# Tuning an antibody Fv against an HPr family phosphocarrier protein

The target was an HPr family phosphocarrier protein from Bacillota.

Target sequence: MIKQNIKFLTTGQFLTFSHTCKNLSSDVRIQDLENHNRVDINGKDLSELATIQLGLPFLLVIHGEDEKMARRMLKKYCA

Starting Fv: VH: QITLKESGPTLVKPTQTLTLTCTFSGFSLSTGPYGVSWIRQPPGKALEWLASILVEDVKFYNPSLKSRLTVTKDTSKNQVVLTMTNMDPVDTATYYCARLDEKGFDYWGQGTLVTVSS VL: DIQMTQSPSSLSTSVGDRVTITCRASQDIYTALAWYQQKPGKAPKLLIYDASTLQSGVASRFSGSGSGTDFTFTISSLQPEDVATYFCQQGFATVLTFGQGTKLEIK

Predicted structure:
């Protein structure tokens, strides 16, 4: 299981992020940093991603067989 | 080759509803990381973003115009449709459709001038 | 809405000159800024995205810099074909907004 800080700056990044996640076998979640269960968004679902506020930091949670590859493919969003 | 083209009426009377169609090729709104947006430009003035429709039917609207706008897509025809109600002479503009991706609006149609007059 | 203010509104200069156009955002937009070129009667063309990244196929004389609220677009040596209006656009908010444009002419 991999946990890492993530931030989105544009709605176009949601497009590429969700598209990348759909090609992964891992479960990819975006959660609230302060309260791990108040925000829990499926990274493979663009309509859920579109509800998060741009510019704010969140927690990226990756769990699955390809989680190391997933982390590498999603690293550009984890500044 | 990626292309977009706007089609629809060039003259509309005040209070009428405008319907514009964007026909595109070279990309898909069913599976790719793309969207299509509508942007207008009154003669000699700044560009104004109207609406975007993304894959999975995710939509965004300019809140100052939201009550007047509807955007839909037909992915099997590679088309996006904008509907704008209650047209007024101040809505006279060139209307563009453009592809949205992670970079921004990377491909634009040629635009269509819509004149609203009585 | 995030307001984008460009300066100057128009500019007349000579072939070979360095051109600088600025864009100011009403709030922090990080690097979520693009620059477009629009020639008379034509659609805009994307030149620069992410504040400083040159779009594929765009001449190297075009460049962008800045982050936060203050951004700069530069043409290192003006060419005749660069006569156009230039726009910045913020991509940070879901409500996308453009600068009012800078009309560039050759004297």
């Amino acid at each position: 299981m991999i946990k890492q800080n993530i931030k989105f700056l544009t709605t176009g990044q949601f497009l590429t992020f969700s598209h990348t996640c759909k090609n992964l076998s891992s479960d990819v979640r975006i959660q609230d940093l302060e309260n791990h269960n108040r925000v829990d968004i499926n990274g493979k679902d663009l309509s859920e991603l579109a509800t998060i506020q741009l510019g704010l930091p969140f927690l990226l949670v990756i769990h699955g067989e390809d989680e190391k590859m997933a982390r590498r493919m999603l690293k550009k969003y984890c500044a | 080759q990626i292309t977009l083209k706007e089609s629809g009426p060039t003259l509309v009377k005040p209070t009428q509803t405008l319907t514009l169609t964007c026909t595109f090729s070279g990309f898909s709104l069913s599976t790719g990381p793309y969207g299509v947006s509508w942007i207008r430009q009154p003669p000699g003035k700044a560009l104004e973003w109207l609406a975007s429709i993304l894959v999975e039917d995710v939509k965004f609207y300019n809140p100052s115009l939201k009550s007047r706008l509807t955007v839909t897509k037909d992915t099997s025809k590679n088309q996006v449709v904008l509907t704008m109600t209650n047209m007024d002479p101040v809505d006279t503009a060139t209307y563009y459709c453009a592809r949205l991706d992670e970079k921004g609006f990377d491909y634009w149609g040629q635009g269509t001038l819509v004149t609203v007059s009585s | 809405d995030i307001q984008m203010t460009q300066s100057p509104s128009s500019l007349s200069t000579s072939v070979g000159d360095r051109v600088t156009i600025t864009c100011r955002a009403s709030q922090d937009i990080y690097t979520a800024l693009a620059w477009y070129q629009q020639k008379p009667g034509k659609a805009p063309k994307l030149l620069i995205y992410d504040a400083s990244t040159l779009q594929s196929g765009v001449a190297s004389r075009f460049s962008g810099s800045g982050s936060g609220t203050d951004f700069t677009f530069t043409i290192s040596s003006l060419q005749p074909e660069d006569v156009a209006t230039y726009f910045c656009q913020q991509g940070f908010a879901t409500v996308l907004t453009f600068g009012q444009g800078t009309k560039l002419e050759i004297k």

All structures and outcomes here were computed, and none was checked by experiment.

## CDR-H3 and its neighboring loops

The first variant combined H:Y34M/H:E102S/L:G91L (H: and L: mark the binder's heavy and light chains, each numbered sequentially; target residues have no prefix). H:Glu102 had packed against Gly12, Gln13 and Thr16, hydrogen-bonded to Thr16 and Tyr77, and formed a salt bridge with Lys76. H:Tyr34 had only grazed Leu15, and L:Gly91 had brushed Leu9, Thr10 and Thr11. The variant ranked far worse than the start. It could not be placed reliably on the target; losing the glutamate's polar network was one plausible cause.

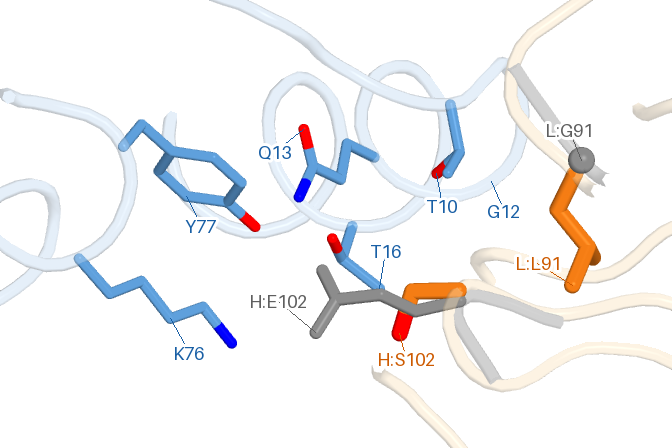
H:E102S/L:G91L near Thr10, Gln13, Thr16, Lys76 and Tyr77, with old side chains gray, new ones orange and target residues blue. These views use one predicted model apiece and draw its polar contacts as dashes; the discussion ignores those that don't recur across predictions.

In H:L54Y/H:D101I, the leucine had rested on Leu15 and Leu46, while the aspartate had just reached Gly12 and Leu15. Computed binding went down. H:Tyr54 kept both leucine contacts, but H:Ile101 found no stable partner, and H:Glu102 lost its packing on Thr16 and its hydrogen bond to Tyr77. Changing the adjacent residue may have shifted the glutamate.

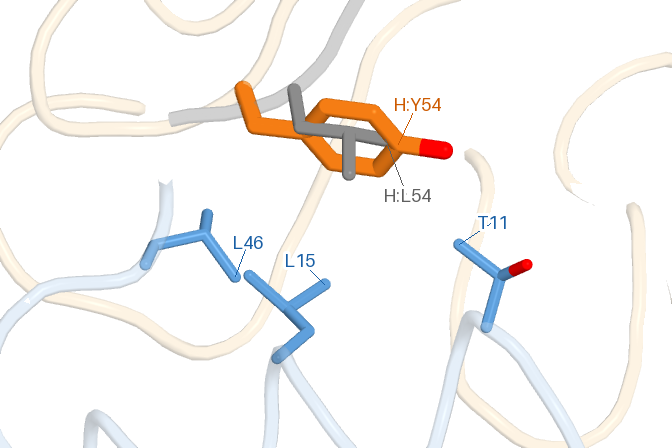
H:L54Y beside Thr11, Leu15 and Leu46.

## The contacts around His19, Lys22 and Leu9

H:P33Y/L:F92M replaced a proline that lay against Leu15 and His19 and a phenylalanine that covered Leu9, Leu54 and Gly55. The pair was predicted to be harmful. H:Tyr33 held His19 but lost Leu15, and L:Met92 held Leu9 and Gly55 but lost Leu54. A new contact between L:Tyr30 and Lys7 apparently did not make up for the thinner hydrophobic packing.

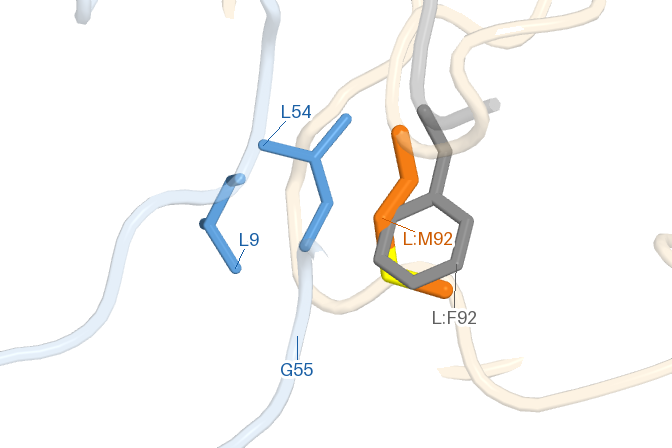
L:F92M with Leu9, Leu54 and Gly55.

H:E56W/L:F92L changed the same phenylalanine along with H:Glu56, which had formed a salt bridge with Lys22, packed against Leu46 and hydrogen-bonded to its backbone, all close to the like-charged Asp45. This variant was expected to be a much weaker binder. No trustworthy binding mode emerged. Tryptophan cannot reproduce a carboxylate's interactions, though the loss of the light-chain ring may also have mattered.

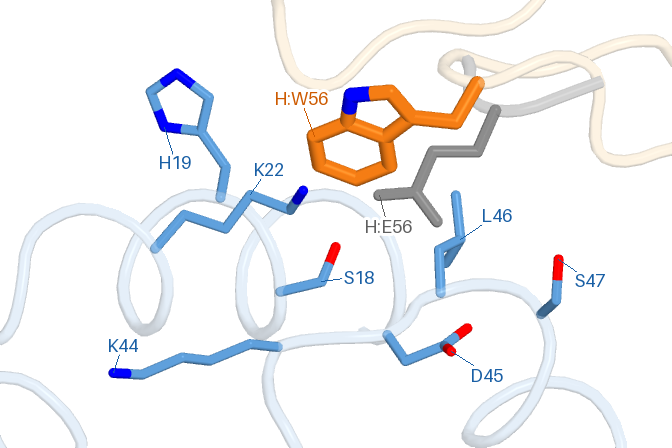
H:E56W among His19, Lys22, Asp45 and Leu46.

Next, H:E102T/L:Y30M exchanged the glutamate paired with Lys76 and a tyrosine that leaned on Leu9. Computed binding fell sharply, and the complex was too uncertain to read contacts from. Threonine, short and neutral, probably could not bridge Thr16, Lys76 and Tyr77, but the methionine's share remained unknown.

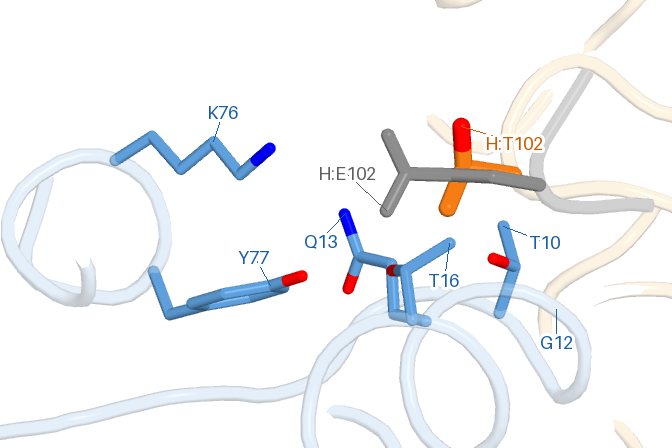
H:E102T facing Gln13, Thr16, Lys76 and Tyr77.

H:P33Y/L:Y30N revisited the proline on Leu15 and His19 and the tyrosine on Leu9. It was computed to be strongly unfavorable, with no well-defined docking. H:P33Y had fared less badly alongside L:F92M, hinting that a small polar residue was a poor substitute for the ring over Leu9.

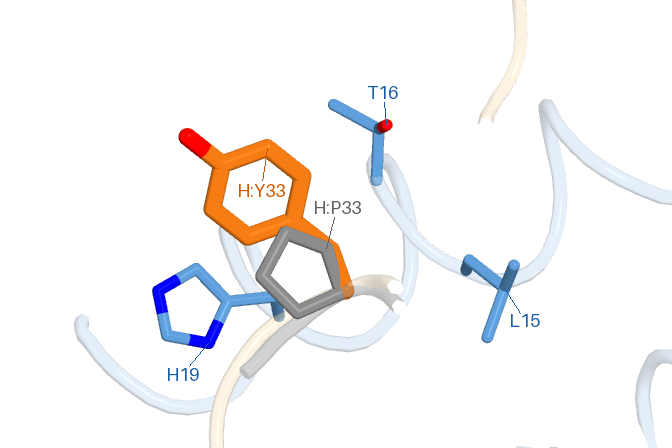
H:P33Y next to Leu15, Thr16 and His19.

## The surface around Thr11

H:G32S/H:L100V altered marginal contacts: the glycine had skimmed His19, and the leucine Thr11 and Leu15. The variant ranked worse. H:Ser32 made no lasting contact and H:Val100 only brushed Leu15, while H:Glu56 lost its packing on Leu46 and H:Phe60 its packing on Thr11. The original residues may have helped position the loops.

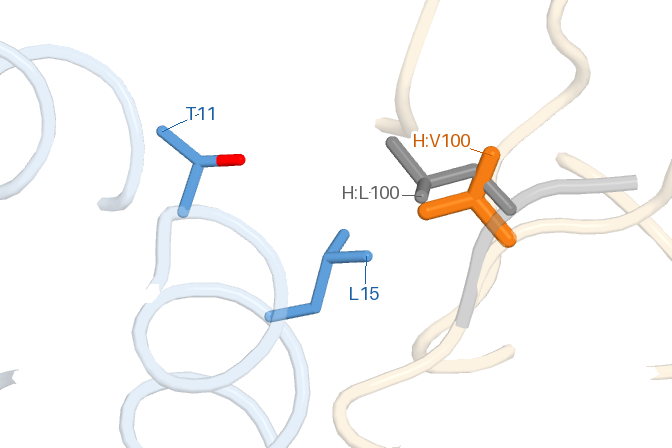
H:L100V near Thr11 and Leu15.

In H:V55T/H:F60Y, the valine had lightly touched Leu15 and Leu46, and the phenylalanine had sat against Thr11. Computed binding went up, and this variant became the current lead. Both new residues kept those contacts, and H:Val58 gained packing on Ala50. Each replacement added a hydroxyl with little change of shape, which may have suited a partly exposed surface, but neither was tested alone.

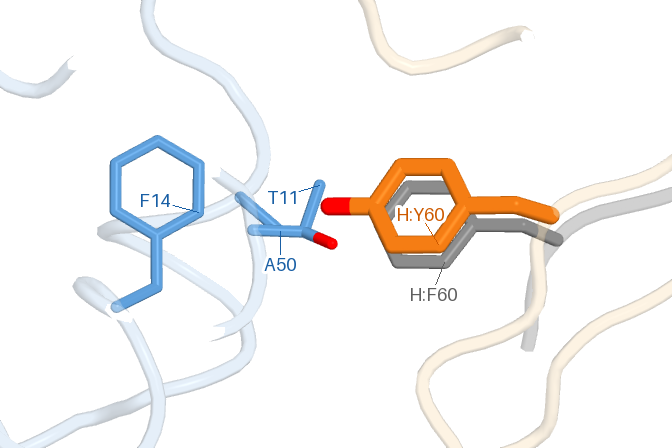
H:F60Y with Thr11, Phe14 and Ala50.

## The Lys76 site and the flanking loops

On that background, H:E102S/L:F92M removed the glutamate touching Gly12, Gln13, Lys76 and Tyr77 and the ring spanning Leu9, Leu54 and Gly55. The result was expected to be a weaker binder than the current lead. H:Ser102 packed only on Thr16, which H:Pro33 now also reached, and L:Met92 again missed Leu54. The lost salt bridge, hydrogen bond and packing probably outweighed those gains.

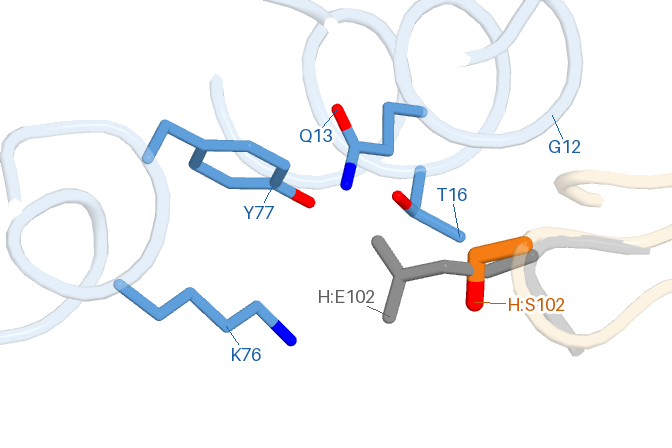
H:E102S opposite Gly12, Gln13, Thr16, Lys76 and Tyr77.

H:G35L/H:T55N/H:E102R reversed the charge facing Lys76 and changed two peripheral residues, a glycine grazing Leu15 and a threonine grazing Leu15 and Leu46. It ranked far worse and gave no dependable complex. Arginine would likely be repelled by Lys76, and leucine may have crowded the space left by glycine.

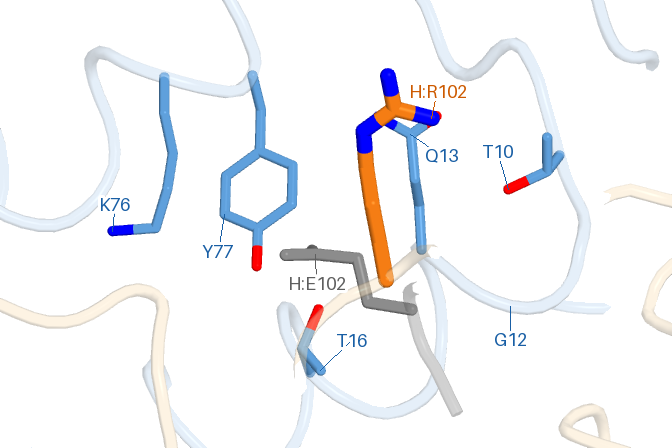
H:E102R near Gln13, Thr16, Lys76 and Tyr77.

Before H:V58L/L:Y30E/L:G91H, the valine had packed on Leu46, Ser47 and Ala50 and the tyrosine on Leu9, while the glycine had skirted Leu9 and Thr10. The combination was computed to be unfavorable. L:Glu30 kept Leu9 and added packing and a salt bridge with Lys7, and L:His91 met Thr10. However, H:Leu58 lost Ser47 and L:Phe92 lost Leu54, so the new contacts seemed to come at the expense of the existing fit.

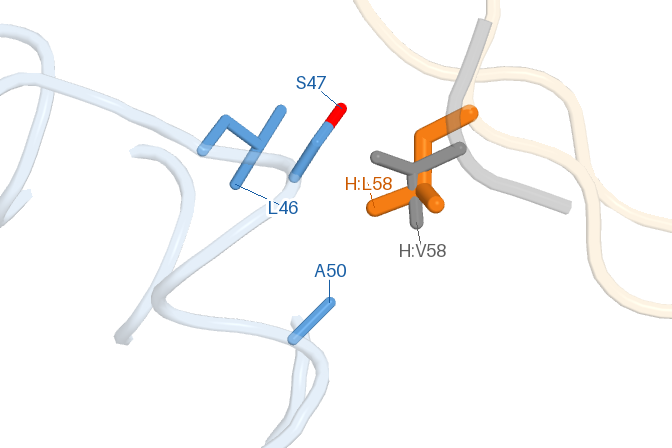
H:V58L against Leu46, Ser47 and Ala50.

H:P33L/H:T55W/H:E102S replaced the proline on Leu15 and His19, the threonine at the edge of Leu15 and Leu46, and the glutamate bound to Lys76 and Tyr77. It was predicted to be very harmful. The binding geometry was unresolved; added bulk in CDR-H1 and CDR-H2 may have compounded the loss of the carboxylate.

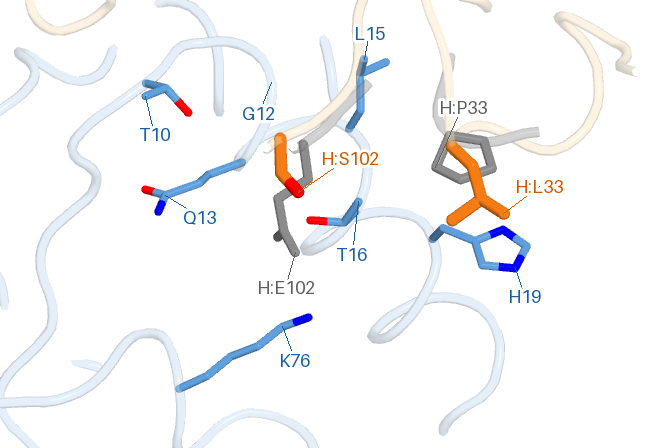
H:E102S/H:P33L with Gln13, Leu15, Thr16, His19 and Lys76.

## Behind the contact surface

H:K103S/L:L33F changed two residues that had made no consistent contact with the target. The variant ranked better and was carried forward as the current lead. Neither new side chain engaged the target steadily, so the contacts did not explain the gain. An indirect effect on loop shape or local charge was possible.

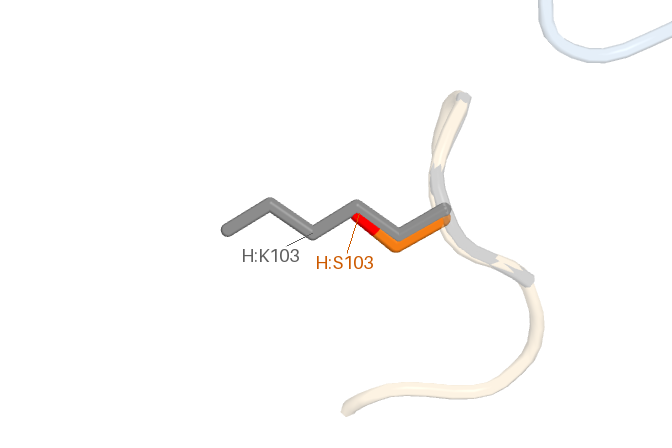
H:K103S, with no target residue close enough to draw.

## CDR-H2 and the light-chain loops

H:E56N/L:G91V replaced the glutamate linked to Lys22 and the Leu46 backbone, and the glycine lying loosely by Leu9 and Thr10. Computed binding dropped steeply. H:Asn56 still packed on Leu46 but made neither the salt bridge nor the hydrogen bond, while L:Val91 pressed against Thr10. Those polar links were probably worth more than relief from the nearby Asp45 charge, although the valine could also have contributed.

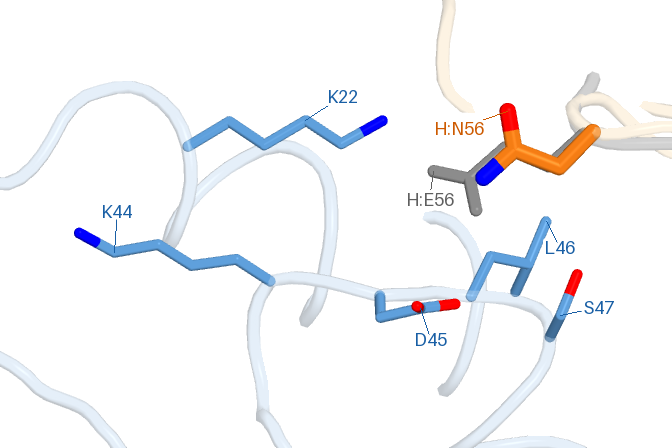
H:E56N beside Lys22, Asp45, Leu46 and Ser47.

In L:Y30F/L:T94H/L:V95P, the tyrosine had rested on Leu9, the threonine had only just reached Thr11 and Leu54, and the valine had no regular target partner. The set was predicted to be helpful and became the current lead. L:Phe30 covered Gly55 as well as Leu9, and L:Ala32 also closed onto Leu9. L:His94 merely brushed Thr11, and L:Pro95 made no steady contact. Fuller nonpolar packing around Leu9 was a likely reason, perhaps aided by proline stiffening CDR-L3.

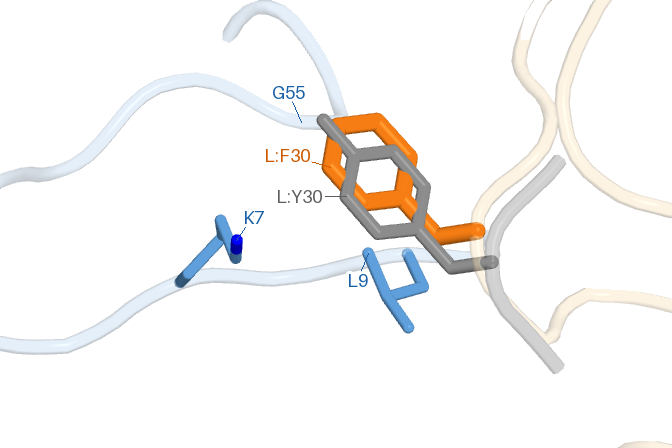
L:Y30F with Lys7, Leu9 and Gly55.

H:Y60F/L:G91D took the hydroxyl off the ring on Thr11 and put a charge in place of the glycine near Leu9 and Thr10. It ranked worse than the current lead. H:Phe60 still lay on Thr11, L:Asp91 packed on Thr10, and H:Leu100 gained packing on Leu15, so the contacts showed no obvious loss. Partial burial of an unpaired carboxylate, or the missing hydroxyl, may have been responsible.

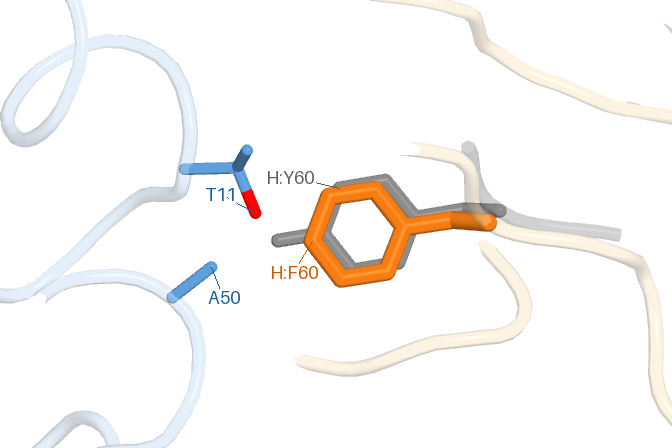
H:Y60F near Thr11 and Ala50.

## The whole interface

The best design carried H:V55T/H:F60Y/H:K103S/L:Y30F/L:L33F/L:T94H/L:V95P. It ranked far better than the start, and its interface was predicted with confidence.

Final Fv: VH: QITLKESGPTLVKPTQTLTLTCTFSGFSLSTGPYGVSWIRQPPGKALEWLASILTEDVKYYNPSLKSRLTVTKDTSKNQVVLTMTNMDPVDTATYYCARLDESGFDYWGQGTLVTVSS VL: DIQMTQSPSSLSTSVGDRVTITCRASQDIFTAFAWYQQKPGKAPKLLIYDASTLQSGVASRFSGSGSGTDFTFTISSLQPEDVATYFCQQGFAHPLTFGQGTKLEIK

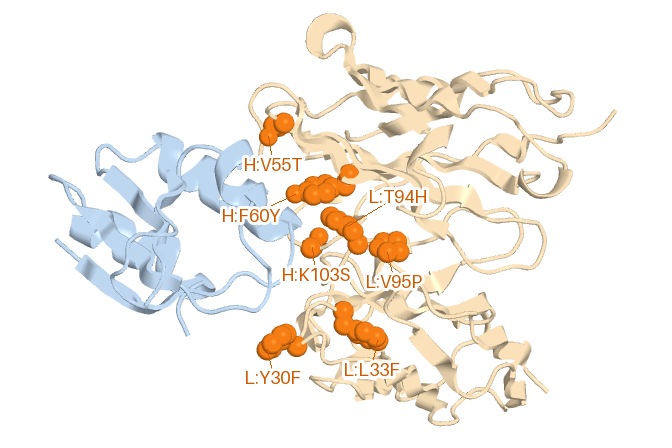
The final complex, with the target pale blue, the binder pale orange and side chains that differ from the start as orange spheres.

The predictions favored two glutamate anchors: H:Glu56 for Lys22 and the Leu46 backbone, and H:Glu102 for Thr16, Lys76 and Tyr77. Every variant that replaced either ranked lower, though always with other changes present. Around Leu15, His19 and Leu46, they favored the aliphatic side chains of H:Pro33, H:Leu54 and H:Val58, with the H:Thr31 backbone hydrogen-bonded to His19. Aromatic rings suited the remaining patches: H:Tyr60 on Thr11, L:Phe30 on Leu9 and Gly55, and L:Phe92 on those residues and Leu54.

The predictions argued against combinations that removed either acid, enlarged those aliphatic residues, traded the light-chain rings for nonaromatic side chains, or gave L:Gly91 a larger side chain. The favored variants kept the anchors and made conservative replacements at the contacts, with bolder ones only where a residue touched the target lightly or not at all.